Q: The target is a DUF397 domain-containing protein from Microbispora: MAGRPTFSDATWRRACGGGNCVEVAFQDGRVGVRDGKQGDDSPVLAFTAEEWRAFLQEAKTGAFDPS

The starting antibody Fv, numbered sequentially along each chain, is: VH: EVQLVESGGGLVQPGGSLRLSCAASGFTISDYAIHWVRQAPGKGLEWVGLIYADDGTAIYDPKFQDRATISADNSKNTAYLQMNSLRAEDTAVYYCARDDFFGLDYWGQGTLVTVSS VL: DIQMTQSPSSLSASVGDRVTITCRASRDIFGILNWYQQKPGKAPKVLIYYADSLEEGVPSRFSGSGSGTDYTLTISSLQPEDFATYYCLQNVDSRATFGQGTKVEIK

Co-folded model of the target and the binder:
């Protein structure tokens, strides 16, 4: 396993139209997820590309919609 | 029903400007990123840029950064593309599209800009 | 930035043929690749999200595969309504990058 992903210099993509969003980055074979409200101070959860795609497939069905 | 409608196309002289509108209905643009994509006649799709409409942050392809401005008026639920210093190669159909995070899910019908002397 | 190379640029095929279109990214795009269909005079329409997830209402003859830098769109049995131009799109970062397109003509 490669060293821990740091996501330094990563480009963070927003999941909404503003700055108070979940943010996602793709770097060094990993997917990072963070709290856009905290920006660079946010903890980062790291996932494999396969884990992330599985999550996206379920999310697109509406399975995780809060209402 | 989600809908995007571009307007403002037409004939423009070289060196001139365009200002295109992207009127949205069925959703609130401040919840999404709105992209501008163009297509020259007989050519492929070319990304111009996007706006995060809630806070007005815009991102551009470097090719357009010096002469393009993307903006939004959230009270009108409308995004805009302004381009200056137009050339013949800017002749294209210009589309706006909504980014639902999974992809560009809804596109407008496009508006044609023709740059000709 | 990320370049998408799509091939072939065009093809002619008969109804019922299996058609394969490929996209190659200049670097790993983590499966974040969508496929679009565009008919003349119309806006693009999404077929496949994230390499292999079919959009609702898209016929099952369309399928996608791939990972890393190499991705494939397959039409298992070409129909007359599949005459169109197909584009791949990466959406890894905020920027969207399209392949050059593949025009599919039916003989």
């Amino acid at each position: 396993m490669a060293g821990r992903p740091t996501f330094s210099d990563a480009t963070w993509r927003r999941a909404c139209g503003g700055g108070n969003c979940v943010e996602v980055a793709f770097q060094d074979g990993r997917v990072g997820v963070r709290d856009g409200k905290q920006g660079d101070d946010s903890p980062v959860l790291a996932f494999t590309a396969e884990e992330w795609r599985a999550f996206l497939q379920e999310a697109k069905t509406g399975a995780f919609d809060p209402s | 029903e989600v809908q995007l409608v571009e307007s403002g196309g037409g004939l423009v002289q070289p060196g001139g400007s365009l200002r295109l509108s992207c009127a949205a209905s069925g959703f609130t643009i401040s919840d999404y990123a709105i992209h501008w994509v163009r297509q020259a006649p007989g050519k492929g799709l070319e990304w111009v840029g996007l706006i995060y409409a809630d806070d007005g942050t815009a991102i551009y392809d470097p090719k357009f950064q010096d002469r393009a401005t993307i903006s939004a008026d959230n009270s009108k639920n409308t995004a805009y593309l302004q381009m200056n210093s137009l050339r013949a190669e800017d002749t294209a159909v210009y589309y706006c599209a909504r980014d639902d995070f999974f992809g560009l899910d809804y596109w407008g019908q496009g508006t044609l800009v023709t740059v000709s002397s | 930035d990320i370049q998408m190379t799509q091939s072939p640029s065009s093809l002619s095929a008969s109804v019922g043929d299996r058609v394969t279109i490929t996209c190659r990214a200049s670097r790993d795009i983590f499966g974040i690749l969508n496929w679009y269909q565009q008919k003349p005079g119309k806006a693009p329409k999404v077929l496949i999200y994230y390499a292999d997830s079919l959009e609702e209402g898209v016929p099952s003859r369309f399928s996608g595969s791939g990972s890393g830098t190499d991705y494939t769109l397959t039409i298992s049995s070409l129909q007359p309504e599949d005459f169109a131009t197909y584009y791949c799109l990466q959406n890894v970062d905020s920027r969207a990058t399209f392949g050059q397109g593949t025009k599919v003509e039916i003989k």

All structures and outcomes here are computed, and none is confirmed by experiment.

What's the binding verdict on G to Y at position 31 of VL?

A: Indifferent, with no real change predicted. This CDR-L1 glycine only grazes target R53, whereas tyrosine lies against A49 and R53. VH F101 loses contact with target W52, which may offset the gain. The starting sequence remains the working design.

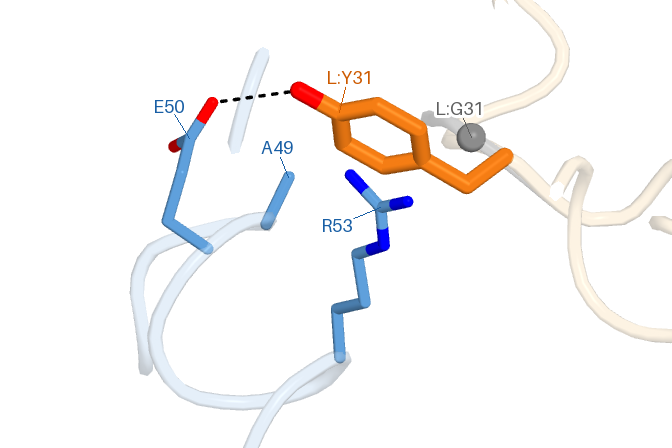
VL G to Y at position 31 beside target A49, E50 and R53, with the old side chain gray, the new one orange and target residues blue. In every panel, a dashed line is a polar contact in that particular model; the description keeps to bonds found in a majority of the models.

Q: Does the variant with F to V at position 102 of VH outperform the working design?

A: No, it is predicted to underperform and is dropped. The CDR-H3 phenylalanine rests on target L56, A59 and K60. Valine may be too short to cover that surface, but the variant cannot be placed reliably, so this explanation is tentative.

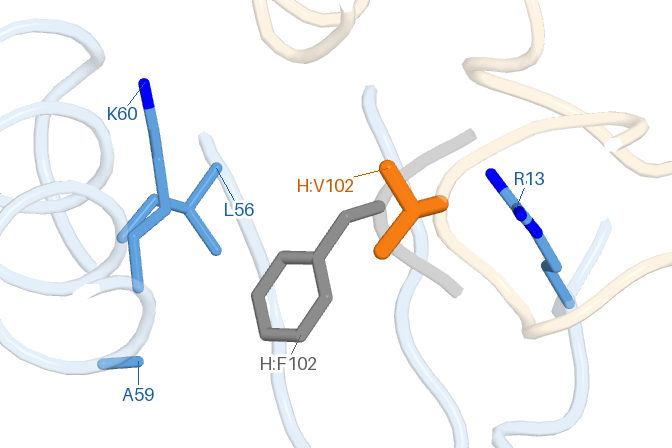
VH F to V at position 102, with target R13, L56, A59 and K60.

Q: Assess whether D to N at position 31 of VH damages binding.

A: It doesn't; predicted binding is stable. Both residues hydrogen-bond to target G17 backbone to backbone, which needs no particular CDR-H1 side chain. A new salt bridge from VH D100 to target K60 brings no clear benefit, and the aspartate stays.

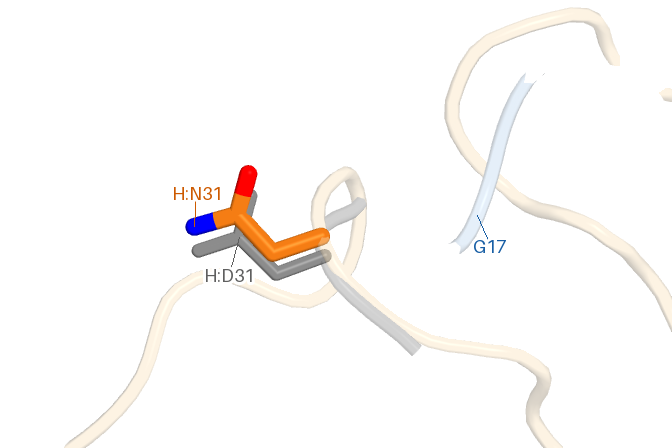
VH D to N at position 31, with target G17.

Q: Together, do D to E at position 99 of VH, Y to S at position 49 of VL and N to M at position 91 of VL strengthen or weaken the complex?

A: They strengthen it in the prediction, and all three enter the working design. Each position keeps its contact: VH 99 a salt bridge with target R13, VL 49 packing against K60, and VL 91 a backbone hydrogen bond to R13.

CDR-H3 rearranges, however. VH F101 gives up its hydrogen bond to target R13 and reaches A59 and K60, while VH F102 settles against R13. That repacking may explain the gain, but no single mutation can be credited.

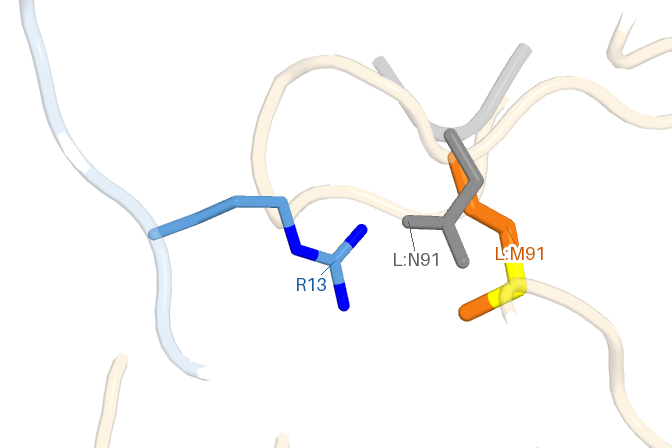
VL N to M at position 91, with target R13.

Q: Report the expected binding outcome of Y to E at position 50 of VL.

A: Likely impaired, so tyrosine stays. Its ring in CDR-L2 spreads across L56, Q57 and K60 on the target's helix. Glutamate keeps the backbone hydrogen bond to target R53 but loses that packing. Even near lysine and arginine, a negative charge seems a poor substitute for the ring.

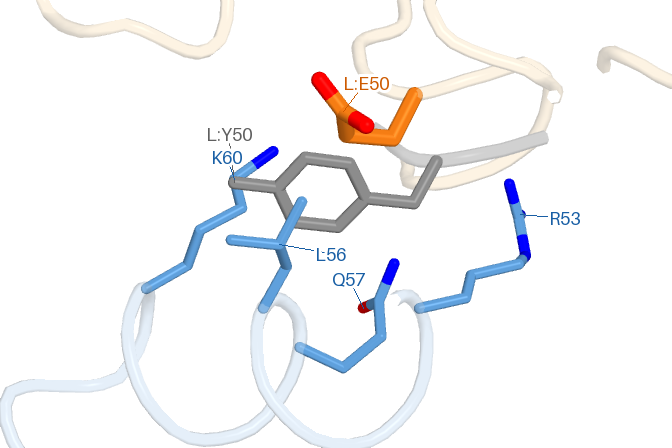
VL Y to E at position 50, with target R53, L56, Q57 and K60.

Q: Is binding preserved with F to Y at position 102 of VH, G to D at position 31 of VL and V to W at position 92 of VL?

A: No, predicted binding is greatly reduced, and the set is discarded. In the working design, VH F102 nestles among target R13, V24, F26, W52 and L56; tyrosine retains only R13. VL W92 extends beyond valine's contact with target F26 to V24 and W52, while VL D31 just brushes K60.

The antibody shifts on the target. Tryptophan may be displacing VH 102 from the hydrophobic patch, or tyrosine's hydroxyl may fit poorly there, but the mutations cannot be separated.

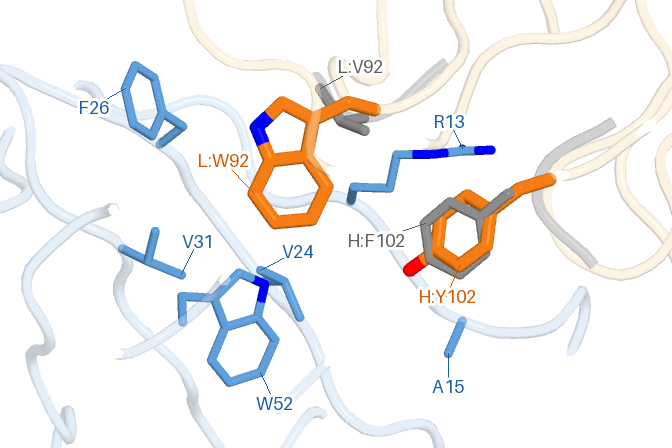
VH F to Y at position 102 and VL V to W at position 92, with the old binder laid onto the new pose, beside target R13, A15, V24, F26, V31 and W52.

Q: On the current working design, what's the verdict on G to Y at position 31 of VL?

A: Favorable: stronger binding is predicted, and the tyrosine is adopted. It again covers target A49 and R53, which glycine leaves largely free, and now also hydrogen-bonds to E50. VH F101 moves onto target A15, F55 and L56. The same mutation was neutral earlier, so its value apparently depends on the three mutations adopted since.

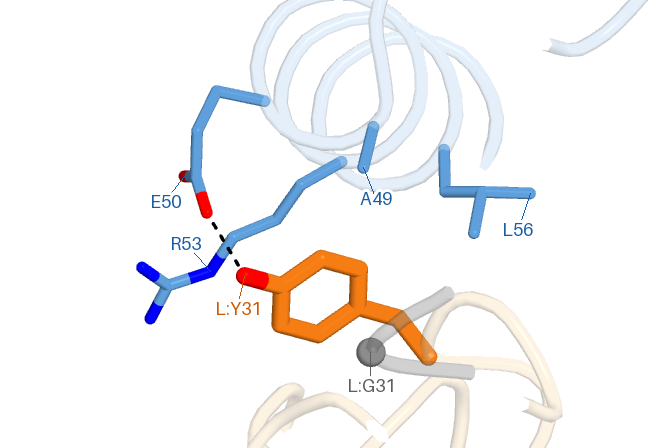
VL G to Y at position 31, with target A49, E50, R53 and L56.

Q: Does S to R at position 94 of VL outperform the working design?

A: No, it underperforms in the model and is set aside. The CDR-L3 serine sits at the fringe of target R13, while arginine leans on T11. Positive charge near R13 could be unwelcome, though the contacts show no direct repulsion.

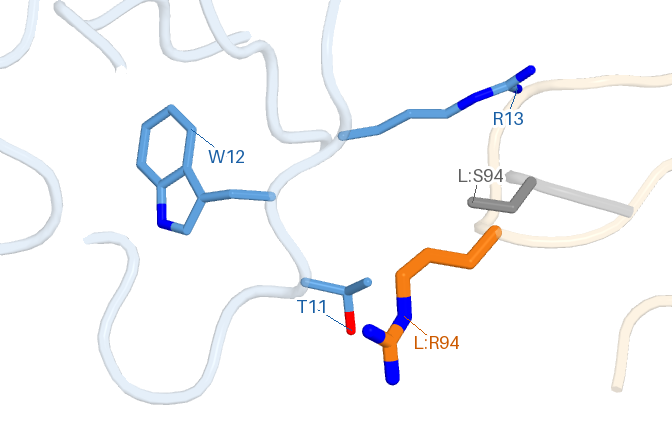
VL S to R at position 94, with target T11, W12 and R13.

Q: Assess whether Y to R at position 31 of VL damages binding.

A: It does; predicted binding suffers badly, so tyrosine remains. Arginine still touches target R53 but loses the A49 packing and the E50 hydrogen bond. It also puts its positive charge close to that of R53, and repulsion probably adds to the loss.

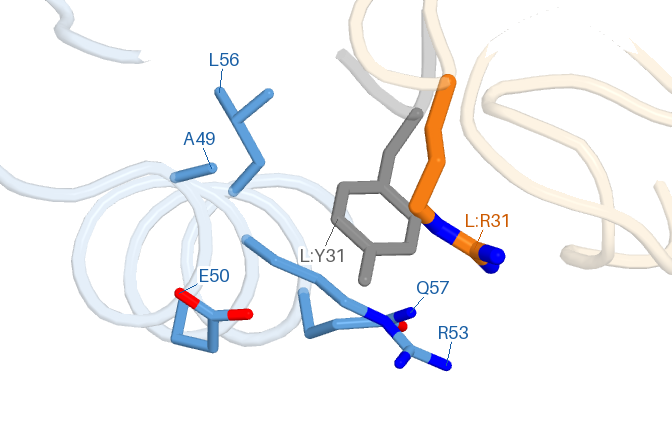
VL Y to R at position 31, with target A49, E50, R53, L56 and Q57.

Q: Do Y to D at position 32 of VH, Y to V at position 52 of VH and Y to S at position 31 of VL strengthen or weaken the complex?

A: They are predicted to weaken it sharply, and none is kept. VH D32 hydrogen-bonds to the backbone of target G19, where tyrosine only skimmed G17 and G18. VH V52 keeps contact with target R14 and adds C16. VL S31 loses target A49 and E50 and scarcely reaches R53. Losing that ring plausibly contributes, but the pose also moves and the blame cannot be assigned.

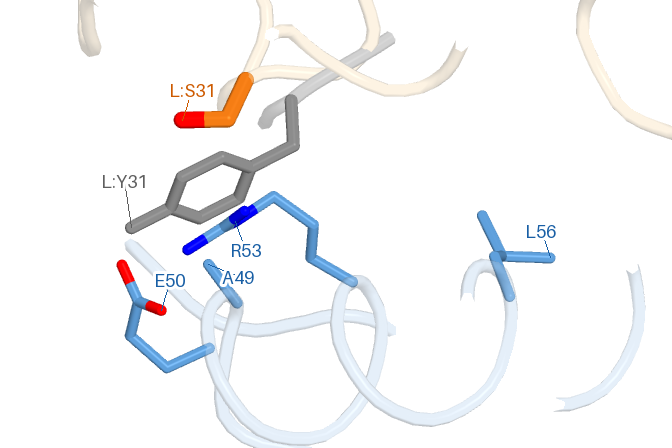
VL Y to S at position 31, with target A49, E50, R53 and L56.

Q: Report the expected outcome of Y to E at position 52 of VH.

A: Likely comparable, so the working design stands. Like tyrosine, glutamate in CDR-H2 lies along target R14, and it adds a salt bridge. VH T57 meanwhile loses its hydrogen bond to that arginine, so one polar contact may simply replace another.

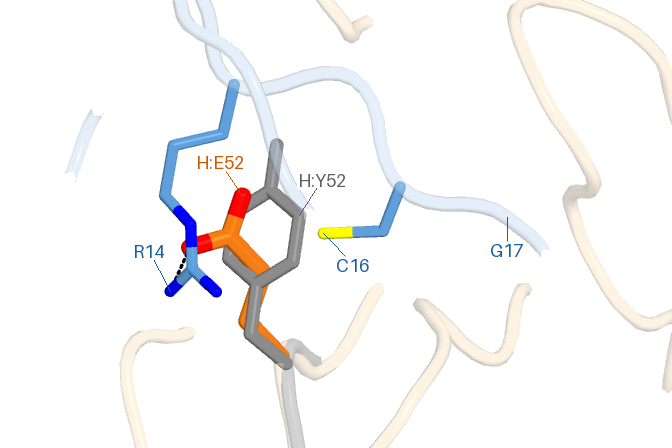
VH Y to E at position 52, with target R14, C16 and G17.

Q: Is binding preserved with Y to L at position 31 of VL?

A: No, the prediction is for reduced binding, and leucine is not kept. It touches target A49, E50 and R53 but cannot make tyrosine's hydrogen bond to E50, and neighboring VL F30 loses target V31. Hydrophobic bulk alone seems insufficient here.

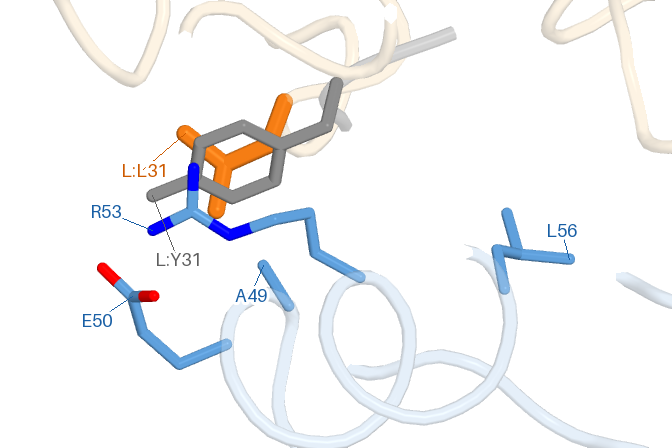
VL Y to L at position 31, with target A49, E50, R53 and L56.

Q: What's the binding verdict on D to K at position 93 of VL?

A: Unfavorable: weaker binding is expected, so aspartate stays. It has little direct contact with target R13, and the lysine variant actually gains a backbone hydrogen bond there. However, VH F101 loses target F55 and L56. That loss, or the charge reversal near R13, may outweigh the new bond.

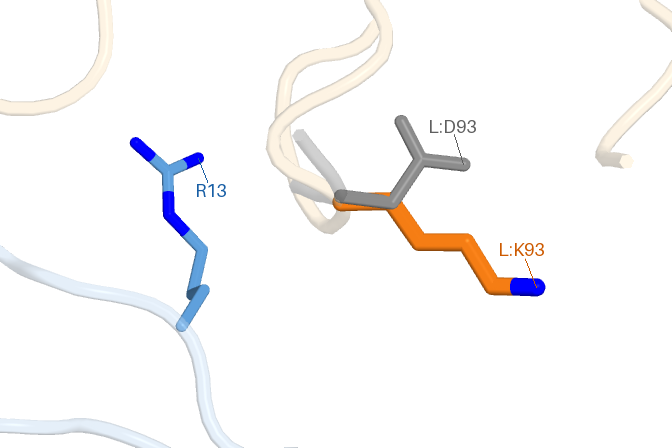
VL D to K at position 93, with target R13.

Q: Does D to Y at position 52 of VL outperform the working design?

A: No, they are predicted to perform alike, and aspartate is retained. It forms a salt bridge with target R53 and a hydrogen bond to Q57. Tyrosine trades both for packing against R53, apparently an even exchange.

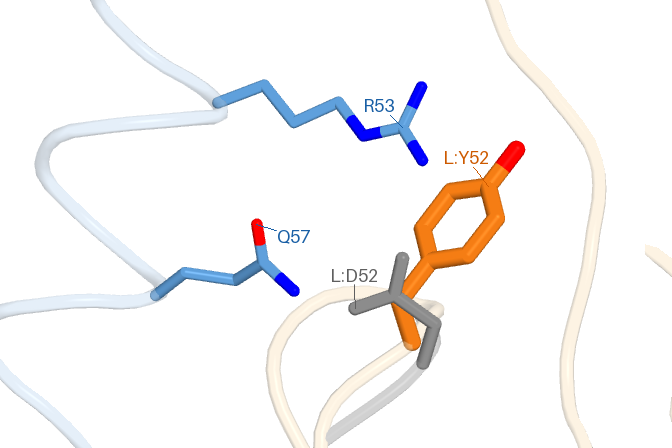
VL D to Y at position 52, with target R53 and Q57.

Q: Assess whether S to N at position 53 of VL damages binding.

A: It does; modelled binding suffers, and serine stays. Serine lightly touches target Q57 and K60, while asparagine presses against Q57. That local change doesn't explain the decline. Contacts lost elsewhere might, including VH F101 with target F55 and VL F30 with target V31.

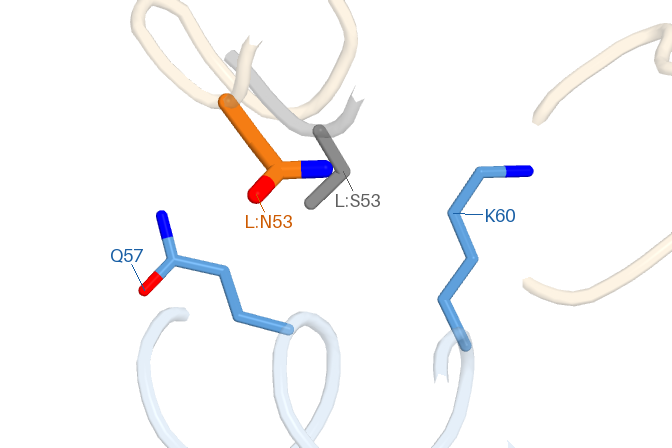
VL S to N at position 53, with target Q57 and K60.

Q: Does F to M at position 30 of VL strengthen or weaken the complex?

A: It weakens the predicted complex and is dropped. Phenylalanine lies against target F26, G29 and V31, with a backbone hydrogen bond to W52. Methionine keeps F26 and G29 but exchanges the rest for R30 and A49. A flat, rigid ring probably seats this loop better than a flexible chain.

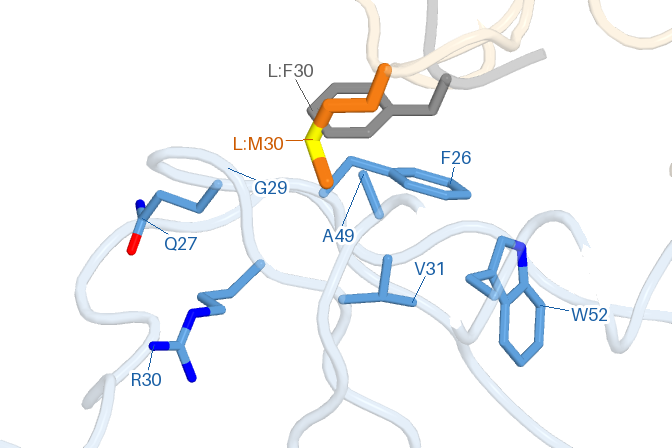
VL F to M at position 30, with target F26, Q27, G29, R30, V31, A49 and W52.

Q: Report the expected outcome of G to I at position 103 of VH.

A: Likely improved, and isoleucine joins the working design. Glycine has no lasting contact with the target and isoleucine only grazes K60, so direct contact hardly explains the gain. The branched residue may restrain CDR-H3, where VH F101 gains a backbone hydrogen bond to target C16 and loses L56. That bond also appeared in the neutral glutamate variant at VH 52, so it is unlikely to be the whole reason.

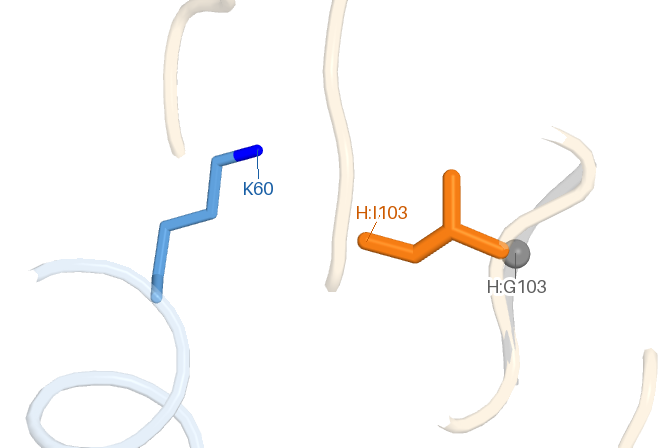
VH G to I at position 103, with target K60.

Q: Which design is best overall?

A: This last one, carrying VH E99 and I103 with VL Y31, S49 and M91. It is predicted to bind far better than the start, with a confidently modelled interface: VH: EVQLVESGGGLVQPGGSLRLSCAASGFTISDYAIHWVRQAPGKGLEWVGLIYADDGTAIYDPKFQDRATISADNSKNTAYLQMNSLRAEDTAVYYCAREDFFILDYWGQGTLVTVSS VL: DIQMTQSPSSLSASVGDRVTITCRASRDIFYILNWYQQKPGKAPKVLISYADSLEEGVPSRFSGSGSGTDYTLTISSLQPEDFATYYCLQMVDSRATFGQGTKVEIK

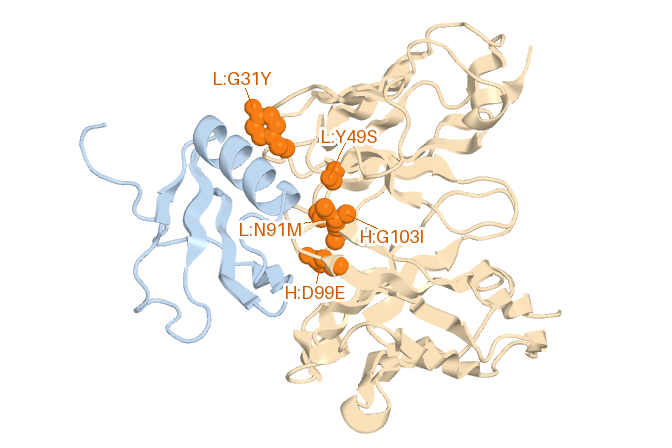
The whole final complex, with the target pale blue, the binder pale orange and side chains that differ from the start as orange spheres.

Q: What does this target want from a binder?

A: The predictions favor aromatic side chains over its hydrophobic face. VH F102 covers target A15, V24, F26 and W52, VH F101 meets A15 and F55, and VL F30 rests on F26 and V31, with VL I32 and V92 alongside. On the target's helix, VL Y50 covers L56 and K60. VL Y31 lies against target R53, although its E50 hydrogen bond is absent from the final model.

Around that core, acidic residues meet the target's positive charges: VH E99 pairs with R13, VH D54 and D55 with R14, VL D52 with R53, and VL E55 with K60. The backbone of VL 91 to 93 also holds target R13. VH 52 and VL 52 each accept a tyrosine or an acid, and isoleucine is preferred to glycine at VH 103.

The predictions disfavor positive charge at VL 31, 93 and 94, asparagine at VL 53, and the non-aromatic replacements tried at VH 102 and VL 30, 31 and 50.